Substitutions in a minibinder against a halobacterial CBS domain protein

The target was a CBS domain-containing protein from Halobacteria, and the sequence used may be just one domain of it. The site was formed by two helical stretches and a short loop, with both hydrocarbon and charged side chains on its surface.

The target sequence: MAVIDIARQTVVTVEPEATLSDIVQTMRTKRVGSVIVVAEGEPIGLVSDRDLAFEVLEGDGATNSTPVSEIVSGDLLTVAADAGIYDLLEKMSRKGVRRVPVVEDGDLVGIVSLSDIVVLLGMELQQIANIIRSVSPAYERLPRSDGDRPY

The starting binder, 71 residues long: SSSDPDEEIEAMLEAIAEMTDRAQNGEPFDFDEFRELYLQFVEHFRDGDDDRIVIKFVMGVLKIIKILRSQ

All structures and binding effects described here came from computation, and none was measured. The site covered target residues 85 to 98 and 114 to 132, so any position I mention above 71 is the target's and the others are the binder's. The binder faced the site with its second and third helices and the loop between them. Each variant made one substitution in the reference, meaning the best design so far, which at first was the starting binder.

My read on F45G was a probable loss in affinity. Phe45, in the binder's loop, had rested against the target's Leu114 and Val118, and with glycine there the complex could not be modelled with confidence. Glycine removes the ring and makes a backbone more flexible, and either could have contributed.

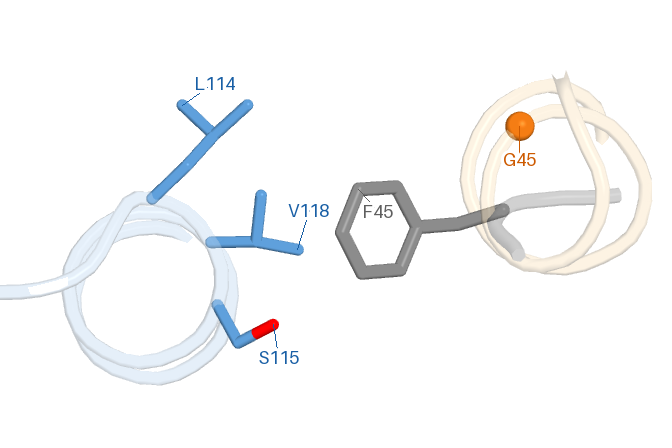
F45G near target Leu114, Ser115 and Val118, with the old side chain in gray, the new one in orange and target residues in blue. Only one of the repeated predictions is pictured each time, with dashes for its possible hydrogen bonds; the text goes by what most predictions agree on, which may be fewer bonds.

With V42N, predicted binding was greatly diminished. Val42, in the second helix, had only grazed the target's Val118, and the variant had no reliable bound structure. So faint a contact hardly explained the loss. Asparagine is polar and a poor helix former, so it may have disturbed the binder's own packing.

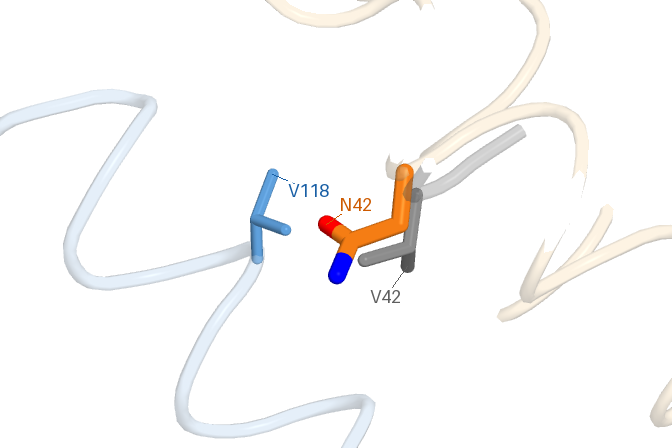
V42N beside target Val118.

Following D47L, the target was predicted to be bound far worse than by the reference. The loop residue Asp47 had formed a salt bridge with the target's Arg98, which leucine cannot do. The variant's placement was uncertain, though, so I couldn't separate the missing charge from a possible change in the loop's shape.

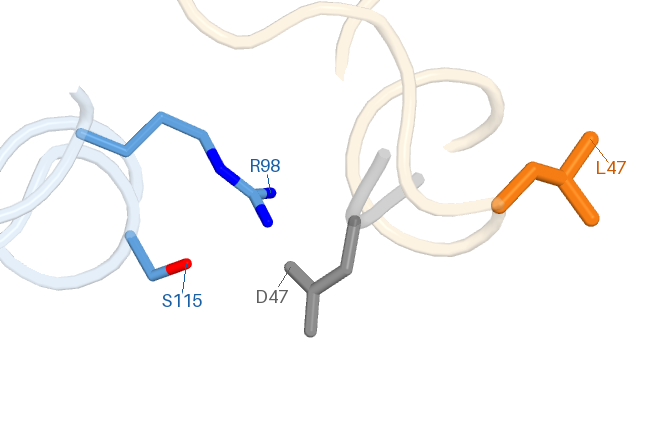
D47L, laid onto the earlier design's pose, with target Arg98 and Ser115.

Once Y38H was made, the binder was expected to hold the target more loosely. From the second helix, Tyr38 had lain against the target's Leu121, Gly122 and Leu125 and hydrogen bonded to the backbone of Val118 and Gly122. No trustworthy arrangement emerged with histidine, whose smaller, more polar ring was presumably a poorer cover for those leucines.

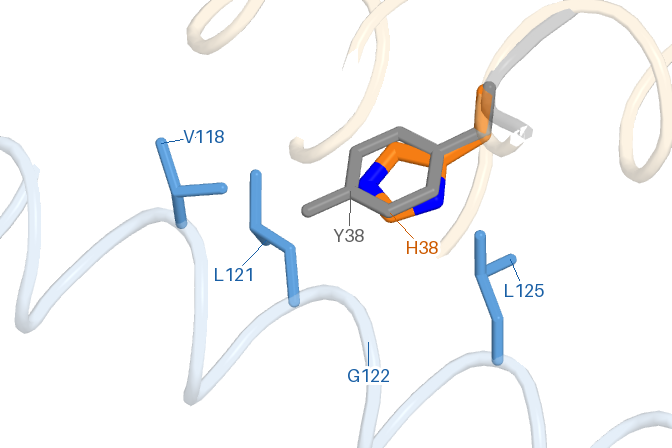
Y38H among target Val118, Leu121, Gly122 and Leu125.

For K63R, my read was probably no real difference in affinity. Lys63, in the third helix, had just brushed the target's Tyr86. Arg63 made a backbone hydrogen bond to that tyrosine, while the binder's Phe45 lost contact with Val118. One long cation apparently served as well as another, and the reference stayed the same.

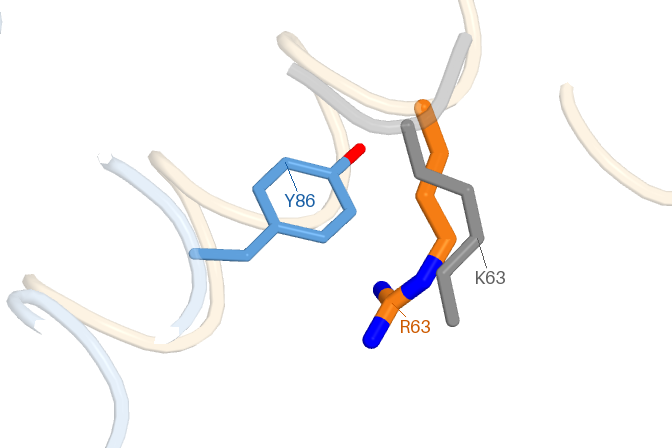
K63R next to target Tyr86.

When F45W was examined, predicted binding was essentially unaffected. Tryptophan kept phenylalanine's contacts with the target's Leu114 and Val118 and also reached Ser115. Set beside the glycine result, this suggested that the position needed bulk but accepted either ring. The salt bridge from binder Asp47 to Arg98 disappeared without a net penalty, so that bridge alone probably did not explain D47L.

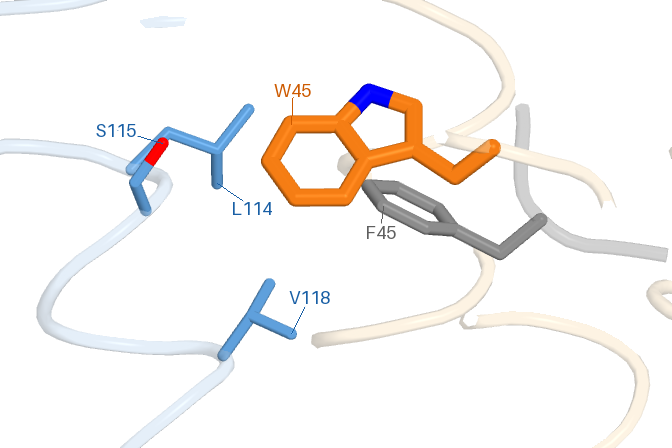
F45W with target Leu114, Ser115 and Val118.

Following V58L, the model had the target bound far better than by the reference. Val58, in the third helix, had touched only the target's Leu89. Leucine kept that contact and extended to Leu114, Val118 and Leu121, spanning both helical stretches of the site. It seemed to fill a hydrophobic space that valine was too short to occupy, and it also suits a helix better. This variant became the reference.

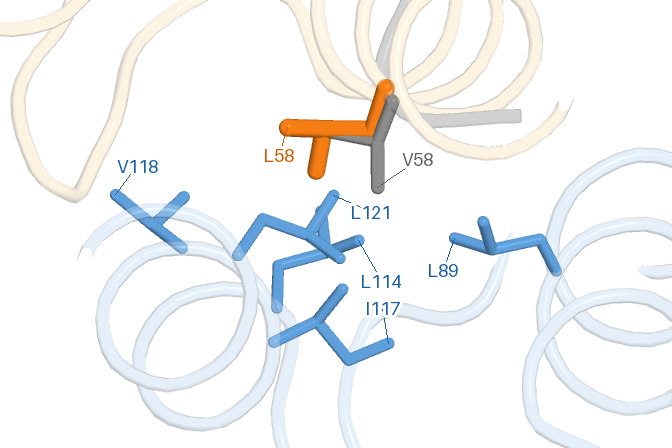
V58L among target Leu89, Leu114, Ile117, Val118 and Leu121.

With F31D in place, the binder was predicted to hold the target much more loosely. Phe31, in the second helix, had covered the target's Leu125, Ile128, Ala129 and Ile132, whereas aspartate reached only Ile132. The binder's Arg35 also lost its hydrogen bond to Gln126. The likely cost came from uncovering a greasy patch and placing a charge beside it.

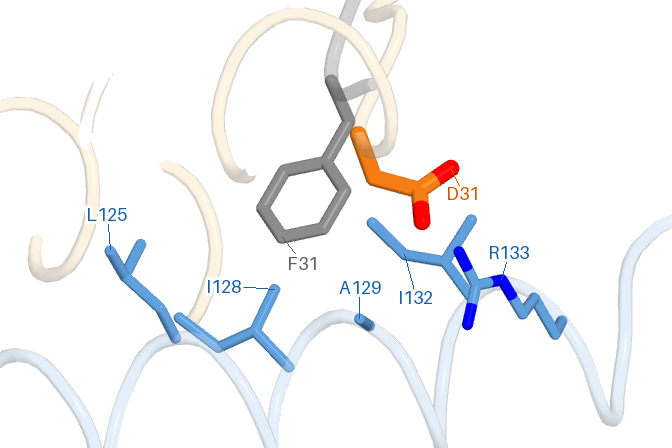
F31D with target Leu125, Ile128, Ala129, Ile132 and Arg133.

My read on Y38S was a probable large loss in affinity. In this reference, Tyr38 lay on the target's Leu121, Gly122 and Leu125 and hydrogen bonded to the Val118 backbone. The serine variant could not be positioned with any certainty. Serine has a hydroxyl but neither the reach nor the ring, which fitted the idea that this spot needed a broad nonpolar surface.

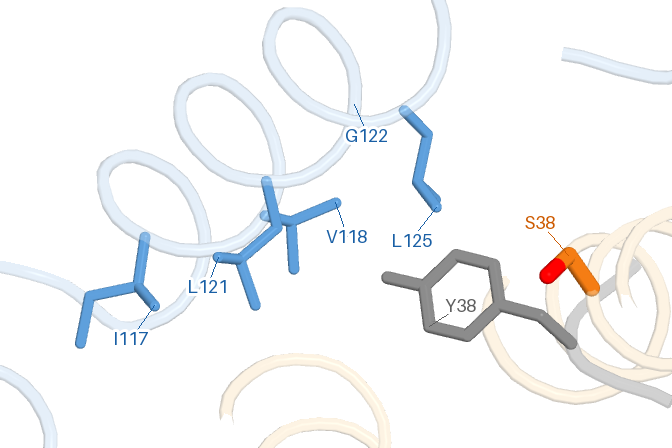
Y38S with target Ile117, Val118, Leu121, Gly122 and Leu125.

With I55N, computed binding was sharply diminished. Ile55, in the third helix, had nestled against the target's Leu89, Met92, Ser93 and Leu114. Asparagine kept Met92 and Ser93 and hydrogen bonded to the backbone of Met92 and Val97, but lost both leucines. Elsewhere, binder Arg46 gained a backbone hydrogen bond to Arg98, and Asp51 and Arg52 met Gly96. I suspect these additions could not repay the cost of pulling an amide out of water into a largely nonpolar spot.

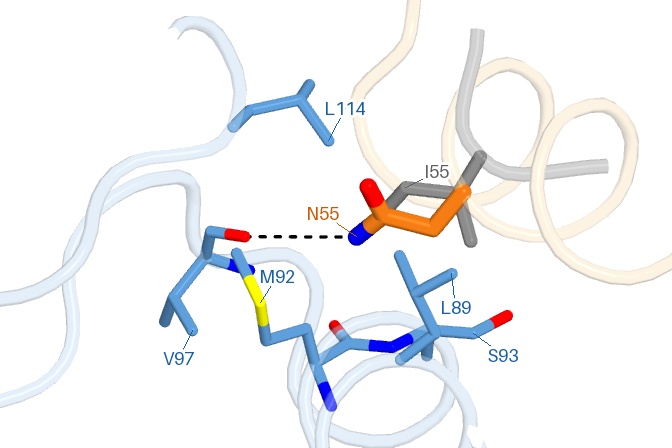
I55N with target Leu89, Met92, Ser93, Val97 and Leu114.

Following R35Y, the target was expected to be bound about as well as by the reference. In the second helix, Arg35's hydrogen bond to the target's Gln126 gave way to tyrosine packing on Leu125 and Ala129. The binder's Phe31 lost Leu125 at the same time, so the new ring may have mostly taken over surface that was already covered.

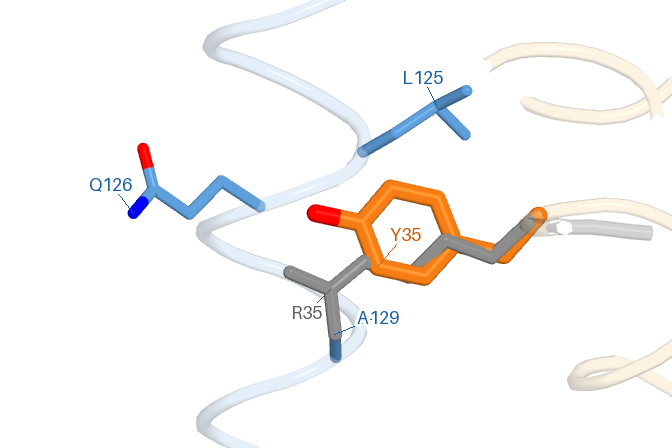
R35Y near target Leu125, Gln126 and Ala129.

Once I55A was made, the binder was predicted to hold the target more tightly. Alanine kept isoleucine's contacts with the target's Met92 and Ser93 and gave up Leu89 and Leu114. Meanwhile binder Asp51 came against Gly96 and Val97, and Leu58 reached Ile117. My inference was that a small, helix-friendly side chain let its neighbors settle closer. Asparagine had lost the same leucines, which pointed to its polarity or shape as the trouble there. The new reference carried both V58L and I55A.

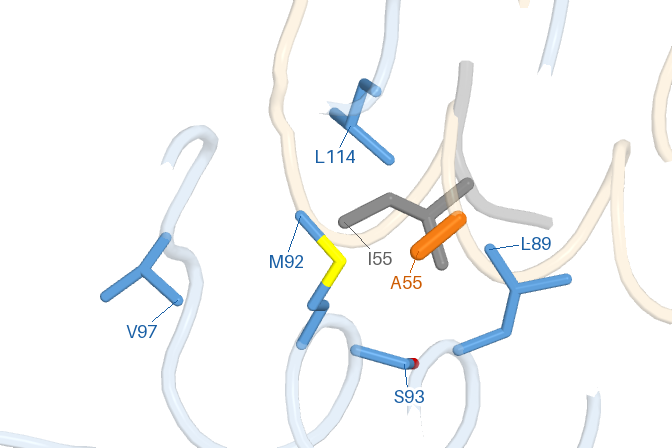
I55A with target Leu89, Met92, Ser93, Val97 and Leu114.

For M59K, my read was probably no real change in affinity. Like Met59 in the third helix, lysine lay along the target's Tyr86, Leu89 and Glu90, and it added a salt bridge to Glu90. However, binder Lys63 lost the hydrogen bond and packing that it had with Tyr86 in this reference. The changes may have cancelled, and exposed salt bridges often add little anyway.

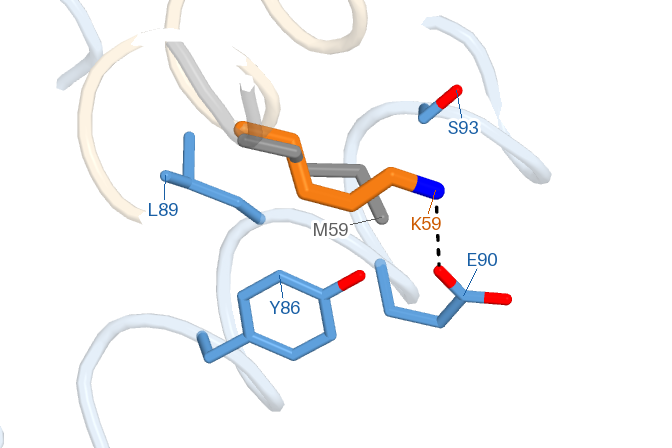
M59K with target Tyr86, Leu89, Glu90 and Ser93.

When K63R was examined again, now alongside Leu58 and Ala55, predicted binding was more or less unaffected. Lysine and arginine each leaned on the target's Tyr86 and hydrogen bonded to it, so the substitution preserved both the charge and the contacts.

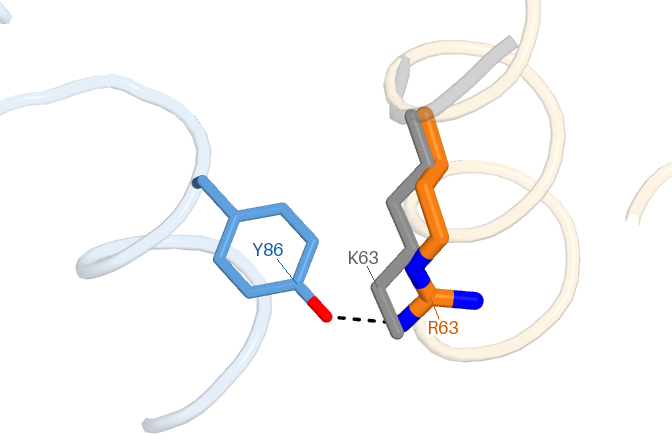
K63R beside target Tyr86.

Following K63V, the target was modelled as bound about as well as by the reference. Valine still touched the target's Tyr86 but could not make lysine's hydrogen bond, and binder Arg35 lost its bond to Gln126 too. Neither bond, nor the positive charge at 63, seemed to matter much.

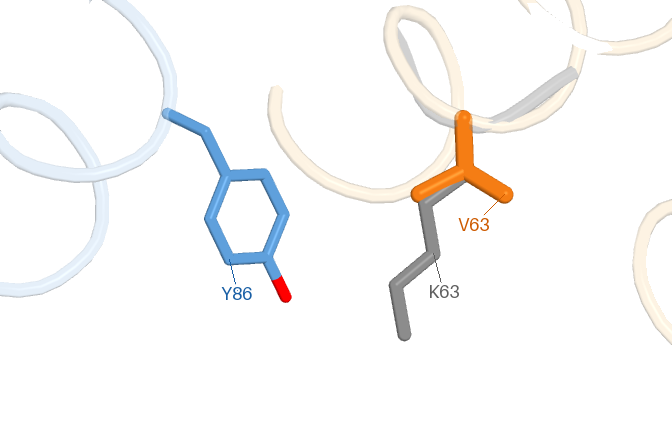
K63V beside target Tyr86.

With Y38F in place, the binder was expected to hold the target much as before. Phenylalanine kept the packing on the target's Leu121, Gly122 and Leu125, losing only the hydrogen bond to the Val118 backbone. Together with histidine and serine, this indicated that the large hydrophobic ring was what counted and the hydroxyl was dispensable.

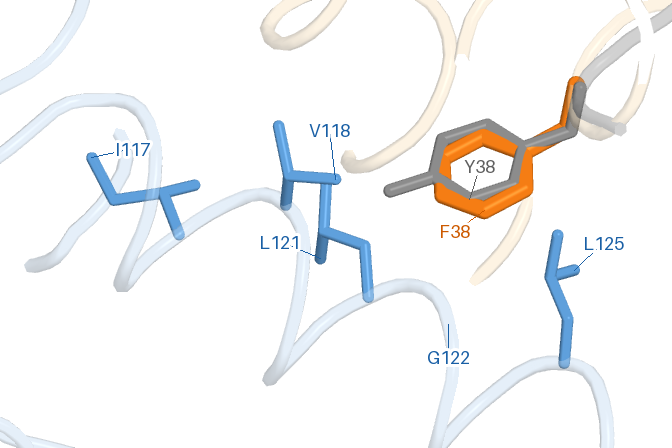
Y38F with target Ile117, Val118, Leu121, Gly122 and Leu125.

My read on R52Q was probably no real difference in affinity. Arg52, in the third helix, had rested on the target's Ser93 and Gly96, while glutamine hydrogen bonded to the Ser93 backbone instead. Binder Asp47 and Asp49 also gained backbone hydrogen bonds to Arg98. Such bonds near solvent may simply have replaced bonds to water.

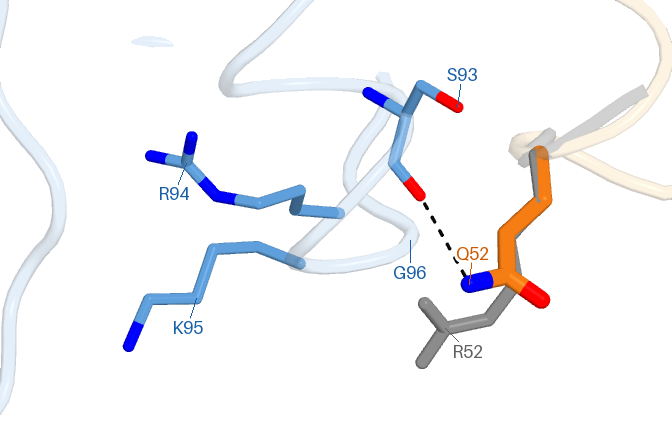
R52Q near target Ser93, Arg94, Lys95 and Gly96.

With D49T, computed binding was effectively unchanged. Asp49, in the loop, had made only glancing contact with the target's Arg98, and threonine made no consistent contact at all. There was apparently little to lose here, and the reference was kept.

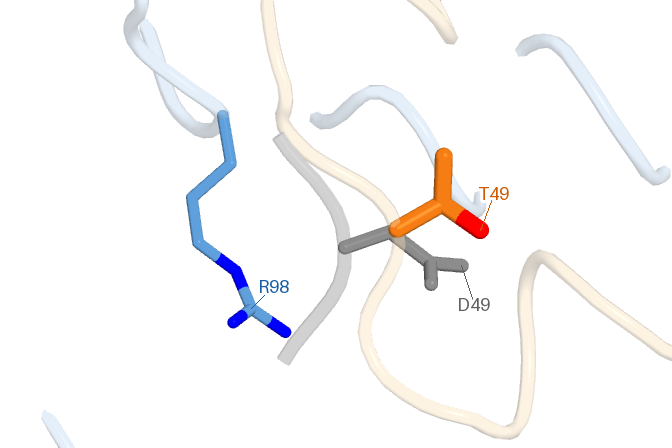
D49T near target Arg98.

The best design overall was therefore the starting binder with V58L and I55A. It was predicted to bind far better than the start, and its interface was modelled with confidence.

Its sequence: SSSDPDEEIEAMLEAIAEMTDRAQNGEPFDFDEFRELYLQFVEHFRDGDDDRIVAKFLMGVLKIIKILRSQ

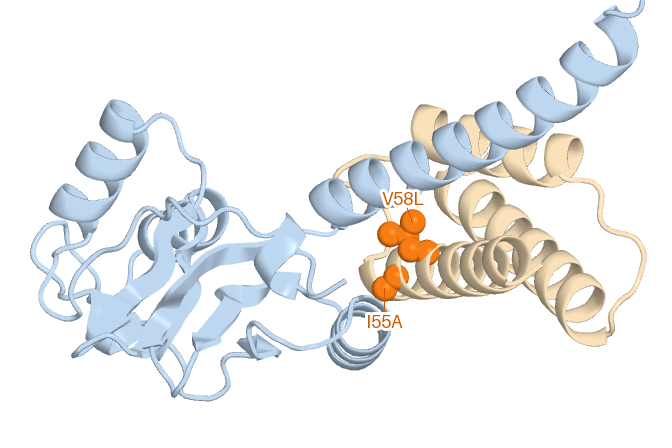
The whole final complex, with the target in pale blue, the binder in pale orange and the side chains that differ from the start as orange spheres.

For this target, the predictions favored broad hydrophobic coverage with a close fit. Binder position 58 did best with leucine, reaching the target's Leu89, Ile117, Val118 and Leu121, and position 55 with a small alanine against Met92 and Ser93. Aromatic rings were favored at three places: phenylalanine at 31 over the patch from Leu125 to Ile132, tyrosine or phenylalanine at 38 over Leu121, Gly122 and Leu125, and phenylalanine or tryptophan at 45 beside Leu114 and Val118. Binder Phe34, Val54, Val61, Leu62, Ile65 and Leu68 added nonpolar packing, and Asp51 and Arg69 paired with the target's Arg98 and Glu124, though none of these was varied.

The predictions argued against polar or charged replacements at 31, 38 and 55 and against glycine at 45. They also favored keeping Val42 and Asp47, for reasons the contacts left unclear. Positions 35, 49, 52, 59 and 63 tolerated the substitutions tried, and new hydrogen bonds or salt bridges there brought no predicted gain in affinity.